Designing a minibinder against the QdtA cupin domain

The site on this target, a sugar 3,4-ketoisomerase QdtA cupin domain-containing protein from Alphaproteobacteria, poses a mixed chemical problem. Its strands offer backbone groups that need hydrogen-bond partners and hydrophobic side chains that need cover, while lysines and arginines lie close by. A binder has to accommodate all of these in one geometry.

Target sequence: MKKIRKFKLKSYSRFSGKLMPINFDKKFPIKVKRIFFINGKKSKIRGEHAHKKCSQLFIPIHGKMALTIETLNNKKSIILSRSSKTTILVPPKYWCSIKFLEKNSILMVACNKYYDAYDYLESFEEYKEYLRKK

Starting binder, 93 residues: GDDSFPFEFLFNPAKASAKKLQLVSPFDGDDDPKKDLSLDFDFDLDKRTITVREFKGKSKLKKKKTVKLKSSKVTIKLKFNAKKNKLSYKIVN

Structure prediction before any mutation:
């Protein structure tokens, strides 16, 4: 399995707020095809799936959240916050969940694949079965 | 708290690895995927255009707009209004 990686995200602050200029060029950590946003309540858990082939770059936009990354034998939690400007690249075949730690937190997820329902493993039992067949 | 969160993407279609960028915003707080808003930004380098398709959920086309590009780079400004669960965009050309 490919390794999880950390990246610092460049951003600008402007007079009017939290502007984040993001360039989708060859220097960006993944070849972005899809972006989605998650807005969650404090202590709400989101995600709870794995991807067969899609890589995901987790980008904290506002607030604070815990990203939990799990495999058959390992479980790791990483705190992401707007102020750290740290992003996490999660390769395929990791089970991910997000717990929001602050009200009105926003997480942006950049993906290197377009939406594909076949790429989702939406229960932990499906995920374990998928990994064991390999 | 804050109802709107502005973001700015700088995208160079000539140097990008993909001619389409798909955006999805499930901002309803109830995790109902039928209420997801999504946008496809489809670049045509030969015609120097960007076509924006707005979908409700994953498949119901609500709006289509094609814009001619003045530059080799395009900025897409996004704004999420959390109170109204609304995604809006502006192409700065």
């Amino acid at each position: 399995m490919k390794k999880i990686r950390k990246f610092k995200l460049k951003s600008y602050s402007r007079f009017s707020g939290k502007l984040m200029p993001i360039n989708f060029d060859k220097k960006f950590p993944i070849k972005v095809k899809r972006i989605f946003f998650i807005n969650g309540k404090k202590s709400k858990i989101r995600g709870e799936h794995a991807h067969k082939k899609c890589s995901q770059l987790f980008i904290p936009i506002h607030g604070k959240m815990a990203l939990t990354i799990e495999t058959l034998n390992n479980k790791k939690s990483i705190i992401l916050s707007r102020s750290s400007k740290t992003t996490i690249l999660v390769p395929p075949k990791y089970w991910c969940s997000i717990k929001f730690l602050e009200k009105n937190s926003i997480l942006m997820v950049a993906c290197n694949k377009y939406y594909d329902a076949y790429d989702y493993l939406e229960s932990f039992e499906e995920y374990k079965e998928y990994l064991r067949k390999k | 708290g804050d109802d709107s969160f502005p973001f700015e993407f700088l995208f160079n279609p000539a140097k990008a690895s993909a001619k389409k960028l798909q955006l999805v915003s499930p901002f309803d707080g109830d995790d109902d995927p039928k209420k997801d808003l999504s946008l496809d930004f489809d670049f045509d380098l030969d015609k120097r255009t960007i076509t924006v398709r707005e979908f409700k959920g994953k498949s119901k086309l609500k709006k289509k707009k094609t814009v001619k590009l003045k530059s080799s780079k395009v900025t897409i400004k996004l704004k999420f209004n959390a109170k109204k669960n609304k995604l809006s965009y502006k192409i700065v050309n």

The starting design pairs its first strand with the target around I22, and its second with the target stretch from K33 to F37. Each candidate carries a few replacements and is compared with the parent, meaning the best design so far. All structures and outcomes here are computed, and none has been measured.

Candidate 1. The E8D, K20A, Q22Y and P26D replacements together reduce predicted affinity for the target. In the parent, binder E8 and Q22 pair with the target backbone, K20 lies against target Y114, and P26 rests on target F37. The new complex has no reliable placement, so the damage cannot be traced to any one change. The parent stays.

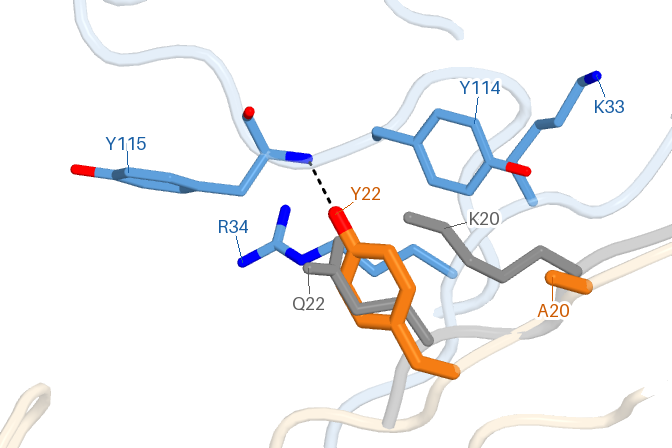
Binder Q22Y and K20A near target K33, R34, Y114 and Y115, with old side chains gray, new ones orange and target residues blue. Throughout, dashed lines are the polar contacts of just the one model drawn; the text goes by what most predictions agree on, which may be fewer bonds.

Candidate 2. After E8M and S72G, predicted binding remains comparable. On the first strand, methionine gives up a backbone hydrogen bond to target I22 and instead leans on target L19 and P21, a plausibly even trade. Binder loop position 72 stays clear of the target. Neither replacement is kept.

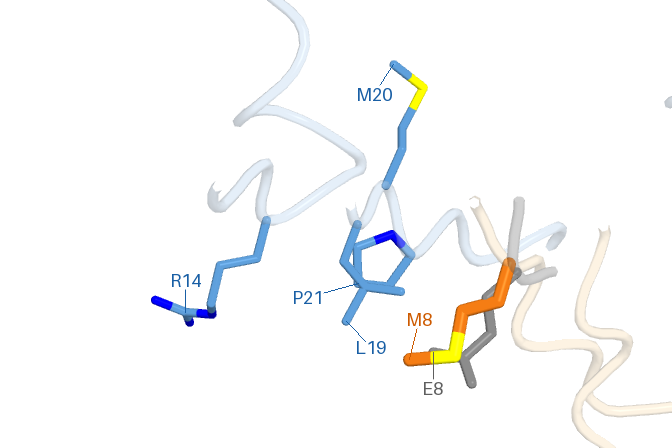
Binder E8M beside target L19, M20 and P21.

Candidate 3. With S4I, L10E, S25A and D28E in place, the binder is predicted to outbind the parent. On the second strand, D28 had no lasting contact, whereas the longer E28 forms salt bridges with target K44 and R46. That is the likeliest gain, though it is not isolated. Binder position 10 loses its hold on target N23 and F24, while I4 and A25 contribute little directly. All four carry forward.

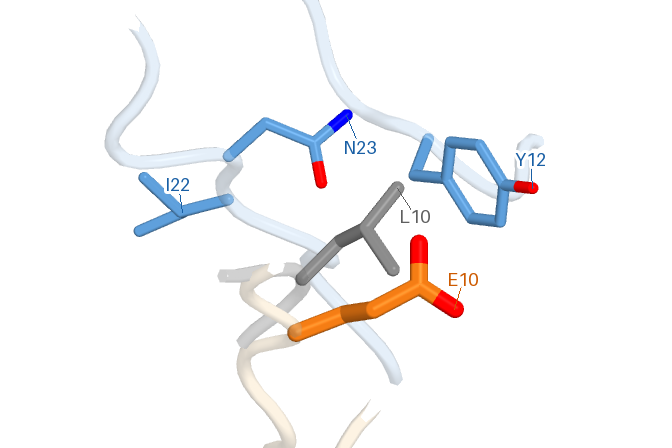
Binder L10E near target Y12, I22 and N23.

Candidate 4. The E10F and F80Y pair lowers predicted affinity. Phenylalanine on the first strand restores contact with target N23 and backbone pairing with target F24. Binder position 80, on the sixth strand, makes no persistent contact either way, and binder D30 leaves target K41. These contacts do not clearly explain the decline, and the parent stands.

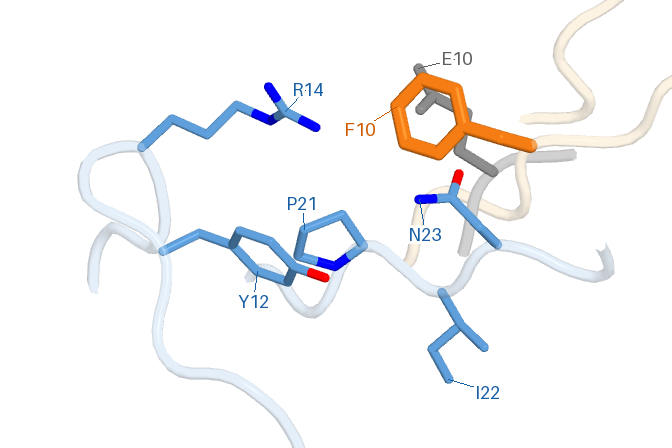
Binder E10F near target P21, I22 and N23.

Candidate 5. Modelled binding improves after A18V and P26I. Proline lacks a backbone NH and only grazes the target here. Isoleucine hydrogen-bonds through its backbone to target F37 and N39 and covers target I38, while binder E28 also pairs with target N39. Removing proline probably lets the second strand pair further along, although V18 may help by settling its loop against target K31 and K33. This becomes the parent.

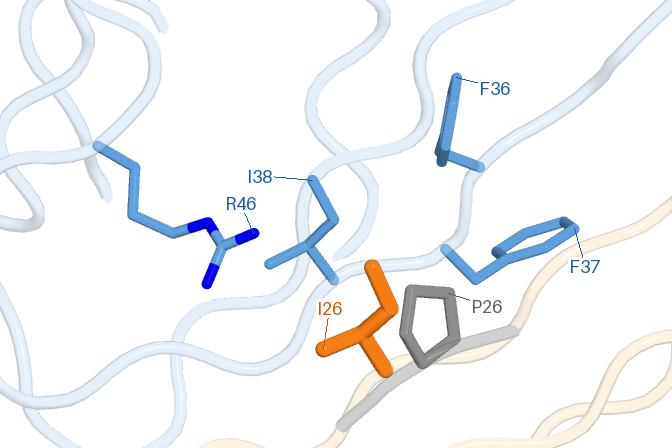
Binder P26I among target F36, F37, I38 and R46.

Candidate 6. With E8W and K20I, the binder is expected to match the parent. Binder E8 now pairs with target K18 and M20, and tryptophan preserves that pairing while giving up a salt bridge to target K18. Binder I20 meets target Y114 much as lysine does. Neither original charge seems essential, but the replacements are not adopted.

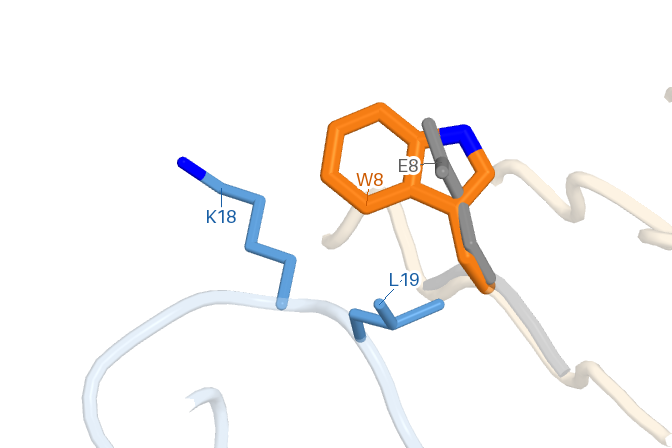
Binder E8W next to target K18 and L19.

Candidate 7. Combining K19I, K20I, F27Y and E28S sharply reduces predicted affinity. Serine still hydrogen-bonds to target R46, but loses the salt bridge and the contacts with target G40 and K44. Binder Y27 stays on target N39, while I19 and I20 have less contact with target Y114. Losing the acid is a reasonable suspect among the four. The parent is retained.

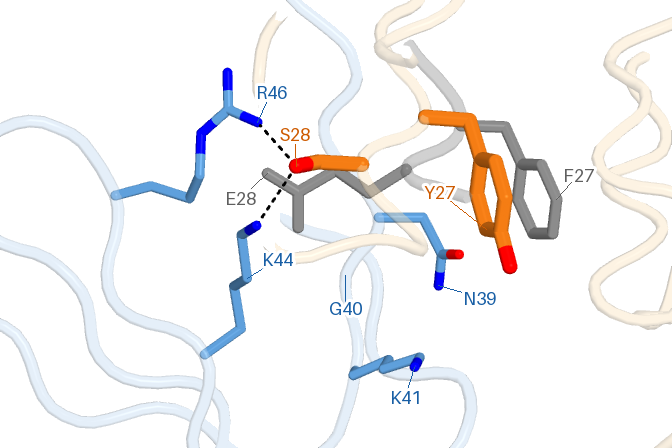
Binder E28S and F27Y near target N39, G40, K44 and R46.

Candidate 8. After Q22D and L23V, computed binding improves. Both sit in the middle of the second strand. Aspartate keeps the backbone bonds to target K33 and I35 and turns a hydrogen bond with target R34 into a salt bridge. Valine, a good strand former, still covers target I35 and F37. Either could be responsible, and both enter the new parent.

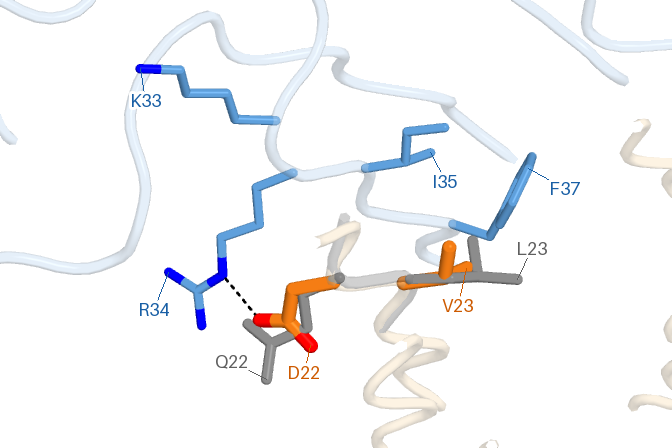
Binder Q22D and L23V against target K33, R34, I35 and F37.

Candidate 9. With F7L and F80R, the binder is predicted to underperform the parent. The first-strand ring of F7 spans target F15, M20, F37 and I61, but leucine reaches only F37, and neighbouring binder E8 loses its pairing. Binder F80, which by now lies against target N39 and I106, becomes a positive charge near target K41. Both changes look costly, and both are dropped.

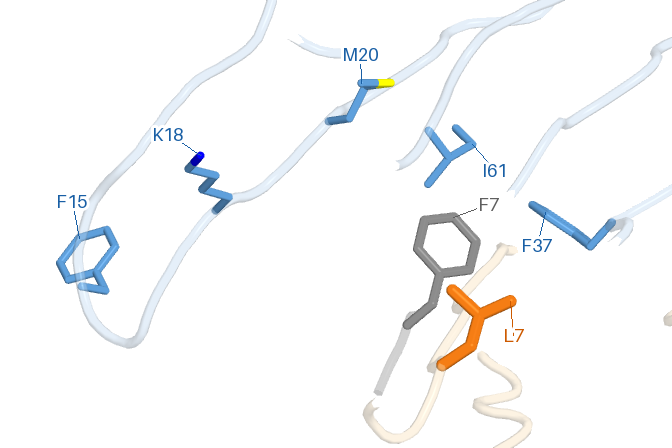
Binder F7L among target F15, M20, F37 and I61.

Candidate 10. The V23F and D30W replacements weaken predicted affinity. In the loop after the second strand, tryptophan trades a hydrogen bond to the target K44 backbone for broad contact with target G40, K41, K44 and F100. Binder F23 touches the same residues as valine, but binder F7 and F9 lose some hydrophobic partners, perhaps through crowding. The parent stays.

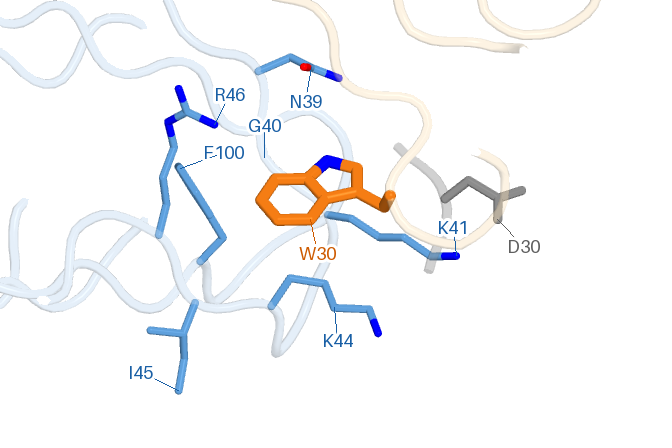
Binder D30W near target G40, K41, K44 and F100.

Candidate 11. Predicted binding deteriorates greatly after F7Y, E10R, L21E and D36N. The binder shifts, and Y7 only skims target I61 and I106. On the second strand, L21 had nestled among target F24, V32, K33 and I35, but glutamate retains only K33. Binder R10 loses pairing with target M20, and loop residue N36 is out of contact. Putting polar groups into hydrophobic patches is the likely trouble. Nothing is kept.

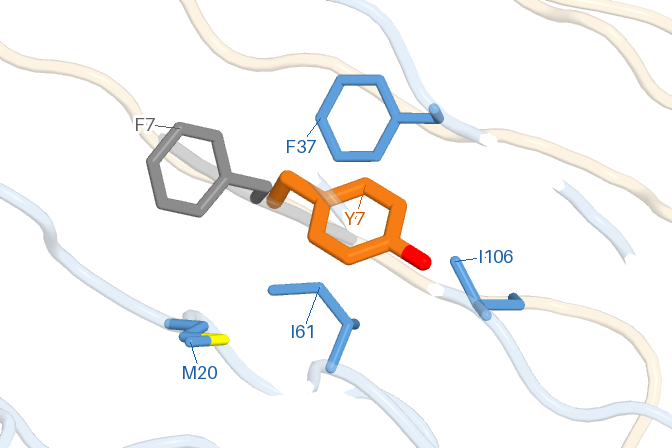
Binder F7Y near target M20, F37, I61 and I106, with the old binder laid onto the new pose.

Candidate 12. With V24A and G29A, the binder appears in the model to match the parent. Second-strand A24 keeps its backbone bonds to target I35 and F37 and still touches target F36, while loop position 29 remains marginal. The salt bridge from binder D22 and the contacts of binder F80 disappear, which suggests they are not indispensable. The parent is unchanged.

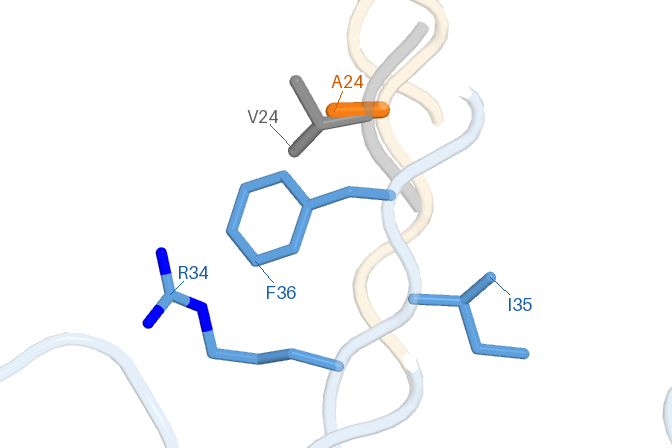
Binder V24A beside target R34, I35 and F36.

Candidate 13. Together, N12S, V18R, K20R and G29E reduce predicted affinity. Arginine at loop position 18 loses valine's close fit against target K31 and K33, possibly through charge repulsion. Binder R20 keeps target Y114, E29 reaches target K41, and S12 is out of contact. The binder also moves, loosening its first strand from target F15, K18 and L19. The set is discarded.

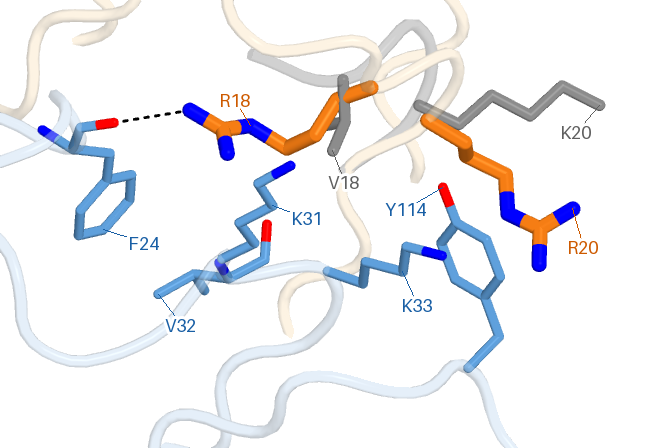
Binder V18R and K20R near target K31, V32, K33 and Y114.

Candidate 14. After F5T and E28D, modelled binding deteriorates. First-strand T5 still touches target H62 and I106, though with a smaller, more polar surface. Binder D28 keeps the salt bridge to target R46 but loses backbone pairing with target K41. The contacts change too little to say which replacement matters, and the parent stands.

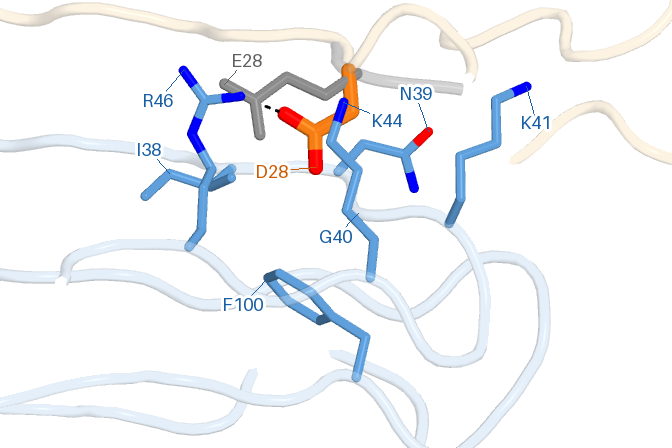
Binder E28D near target N39, K41, K44 and R46.

Candidate 15. With E10Y, K20A, I26T and D30E, the binder is predicted to fall far behind the parent. Threonine preserves the backbone bonds at position 26 but no longer covers target F36 and I38. Binder Y10 loses pairing with target M20 and I22, and E30 loses the bond to target K44, while A20 holds on to target Y114. Both strands suffer, so the cost may be shared. None carries forward.

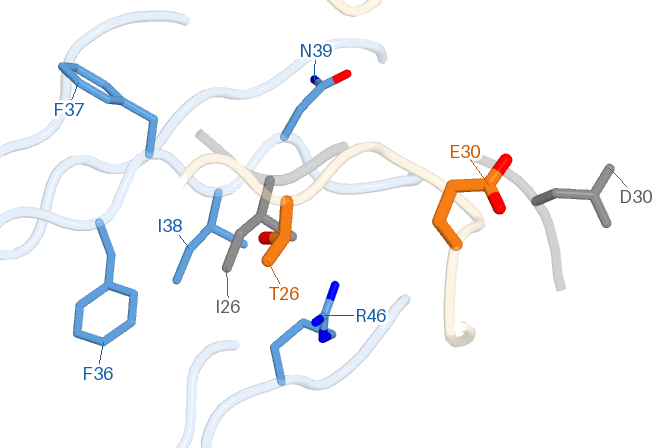
Binder I26T and D30E near target F36, I38, N39 and R46.

Candidate 16. The N12D and I26A pair greatly reduces predicted affinity. Alanine also keeps the backbone bonds to target F37 and N39 while uncovering target F36 and I38. The binder shifts, and its first strand changes pairing partners. Loop residue N12 had only marginal contact to lose, so the results suggest that position 26 needs hydrophobic bulk as well as a backbone NH. The parent stays.

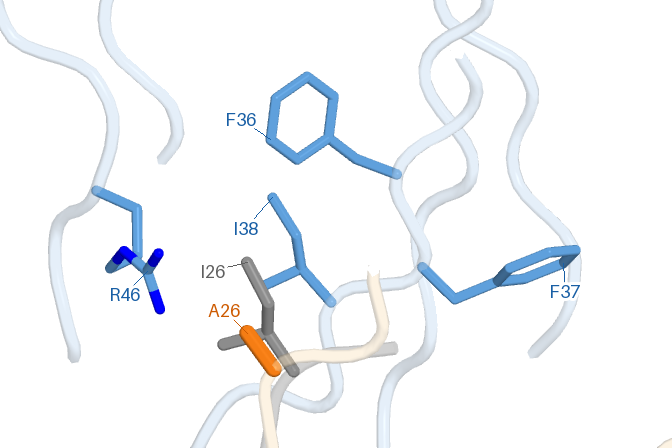
Binder I26A among target F36, F37, I38 and R46.

Candidate 17. Computed binding deteriorates after E8D, K15E, F27W and D30E. Binder D8 loses its contacts with target K18, L19 and M20, and adjacent F7 leaves target F15 and M20. Since methionine and tryptophan were tolerated at position 8, aspartate's short reach or poor strand propensity may be at fault. However, binder E30 also loses the bond to target K44. Binder W27 stays on target N39, and loop residue E15 makes no contact. All four are dropped.

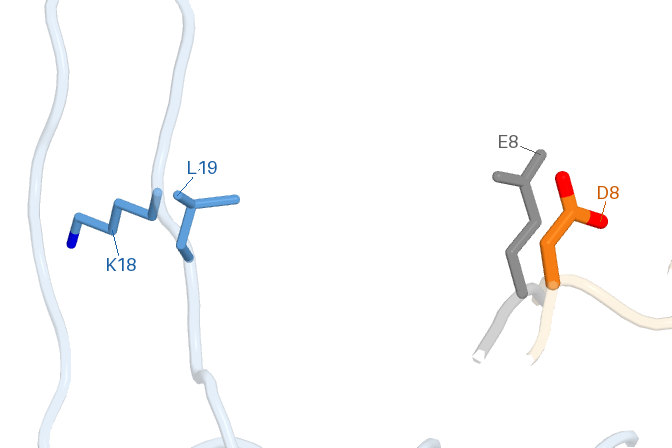
Binder E8D next to target K18 and L19.

Candidate 18. With F5V and F7L, the binder is expected to underperform the parent. Valine moves from target H62 and I106 to I61, and leucine touches target F37 and M108 while abandoning F15, M20 and I61. The pose changes, and binder E8 loses its pairing. The two rings probably help position the first strand, and the parent keeps them.

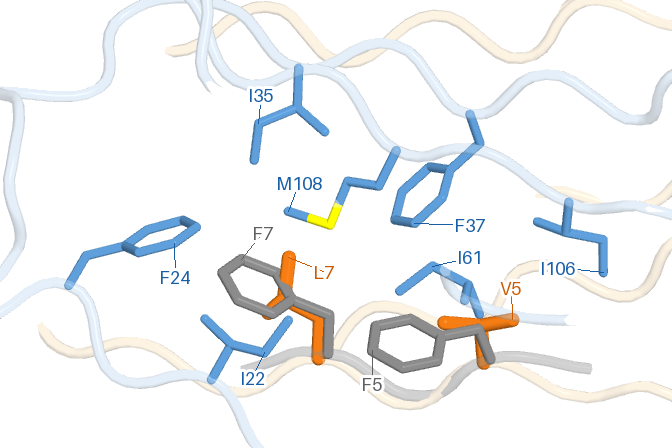
Binder F7L and F5V near target F37, I61, I106 and M108, with the old binder laid onto the new pose.

The best design overall is candidate 8, which carries S4I, L10E, A18V, Q22D, L23V, S25A, P26I and D28E. It is predicted to bind far better than the starting design, with a confidently modelled interface.

Final sequence: GDDIFPFEFEFNPAKASVKKLDVVAIFEGDDDPKKDLSLDFDFDLDKRTITVREFKGKSKLKKKKTVKLKSSKVTIKLKFNAKKNKLSYKIVN

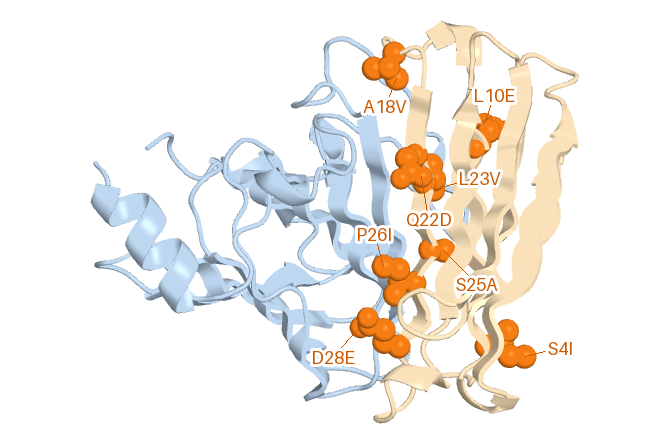
The whole final complex, with the target pale blue, the binder pale orange and side chains that differ from the start as orange spheres.

The predictions favor a binder that pairs two strands with the target backbone: positions 8 and 10 along target K18 to I22, and positions 22 to 28 along target K33 to K41. Hydrophobic side chains fill in around them. These are phenylalanines at binder 5, 7 and 9, with F7 spanning target F15, M20, F37 and I61, plus leucine at 21, valine at 18 and 23, and isoleucine at 26 over target F36 and I38. Acids suit the basic rim, especially binder E28 by target K44 and R46, with D22 by target R34 and D30 by target K44. Binder positions 8, 20 and 24 tolerate some variation.

Because the replacements came in groups, the warnings are inferences. The predictions argue against proline or a small side chain at binder 26, smaller or more polar residues at 5, 7 and 21, aspartate at 8, and loss of the acid at 28. They also disfavor arginine at 18 or 80, where it faces the target's lysines.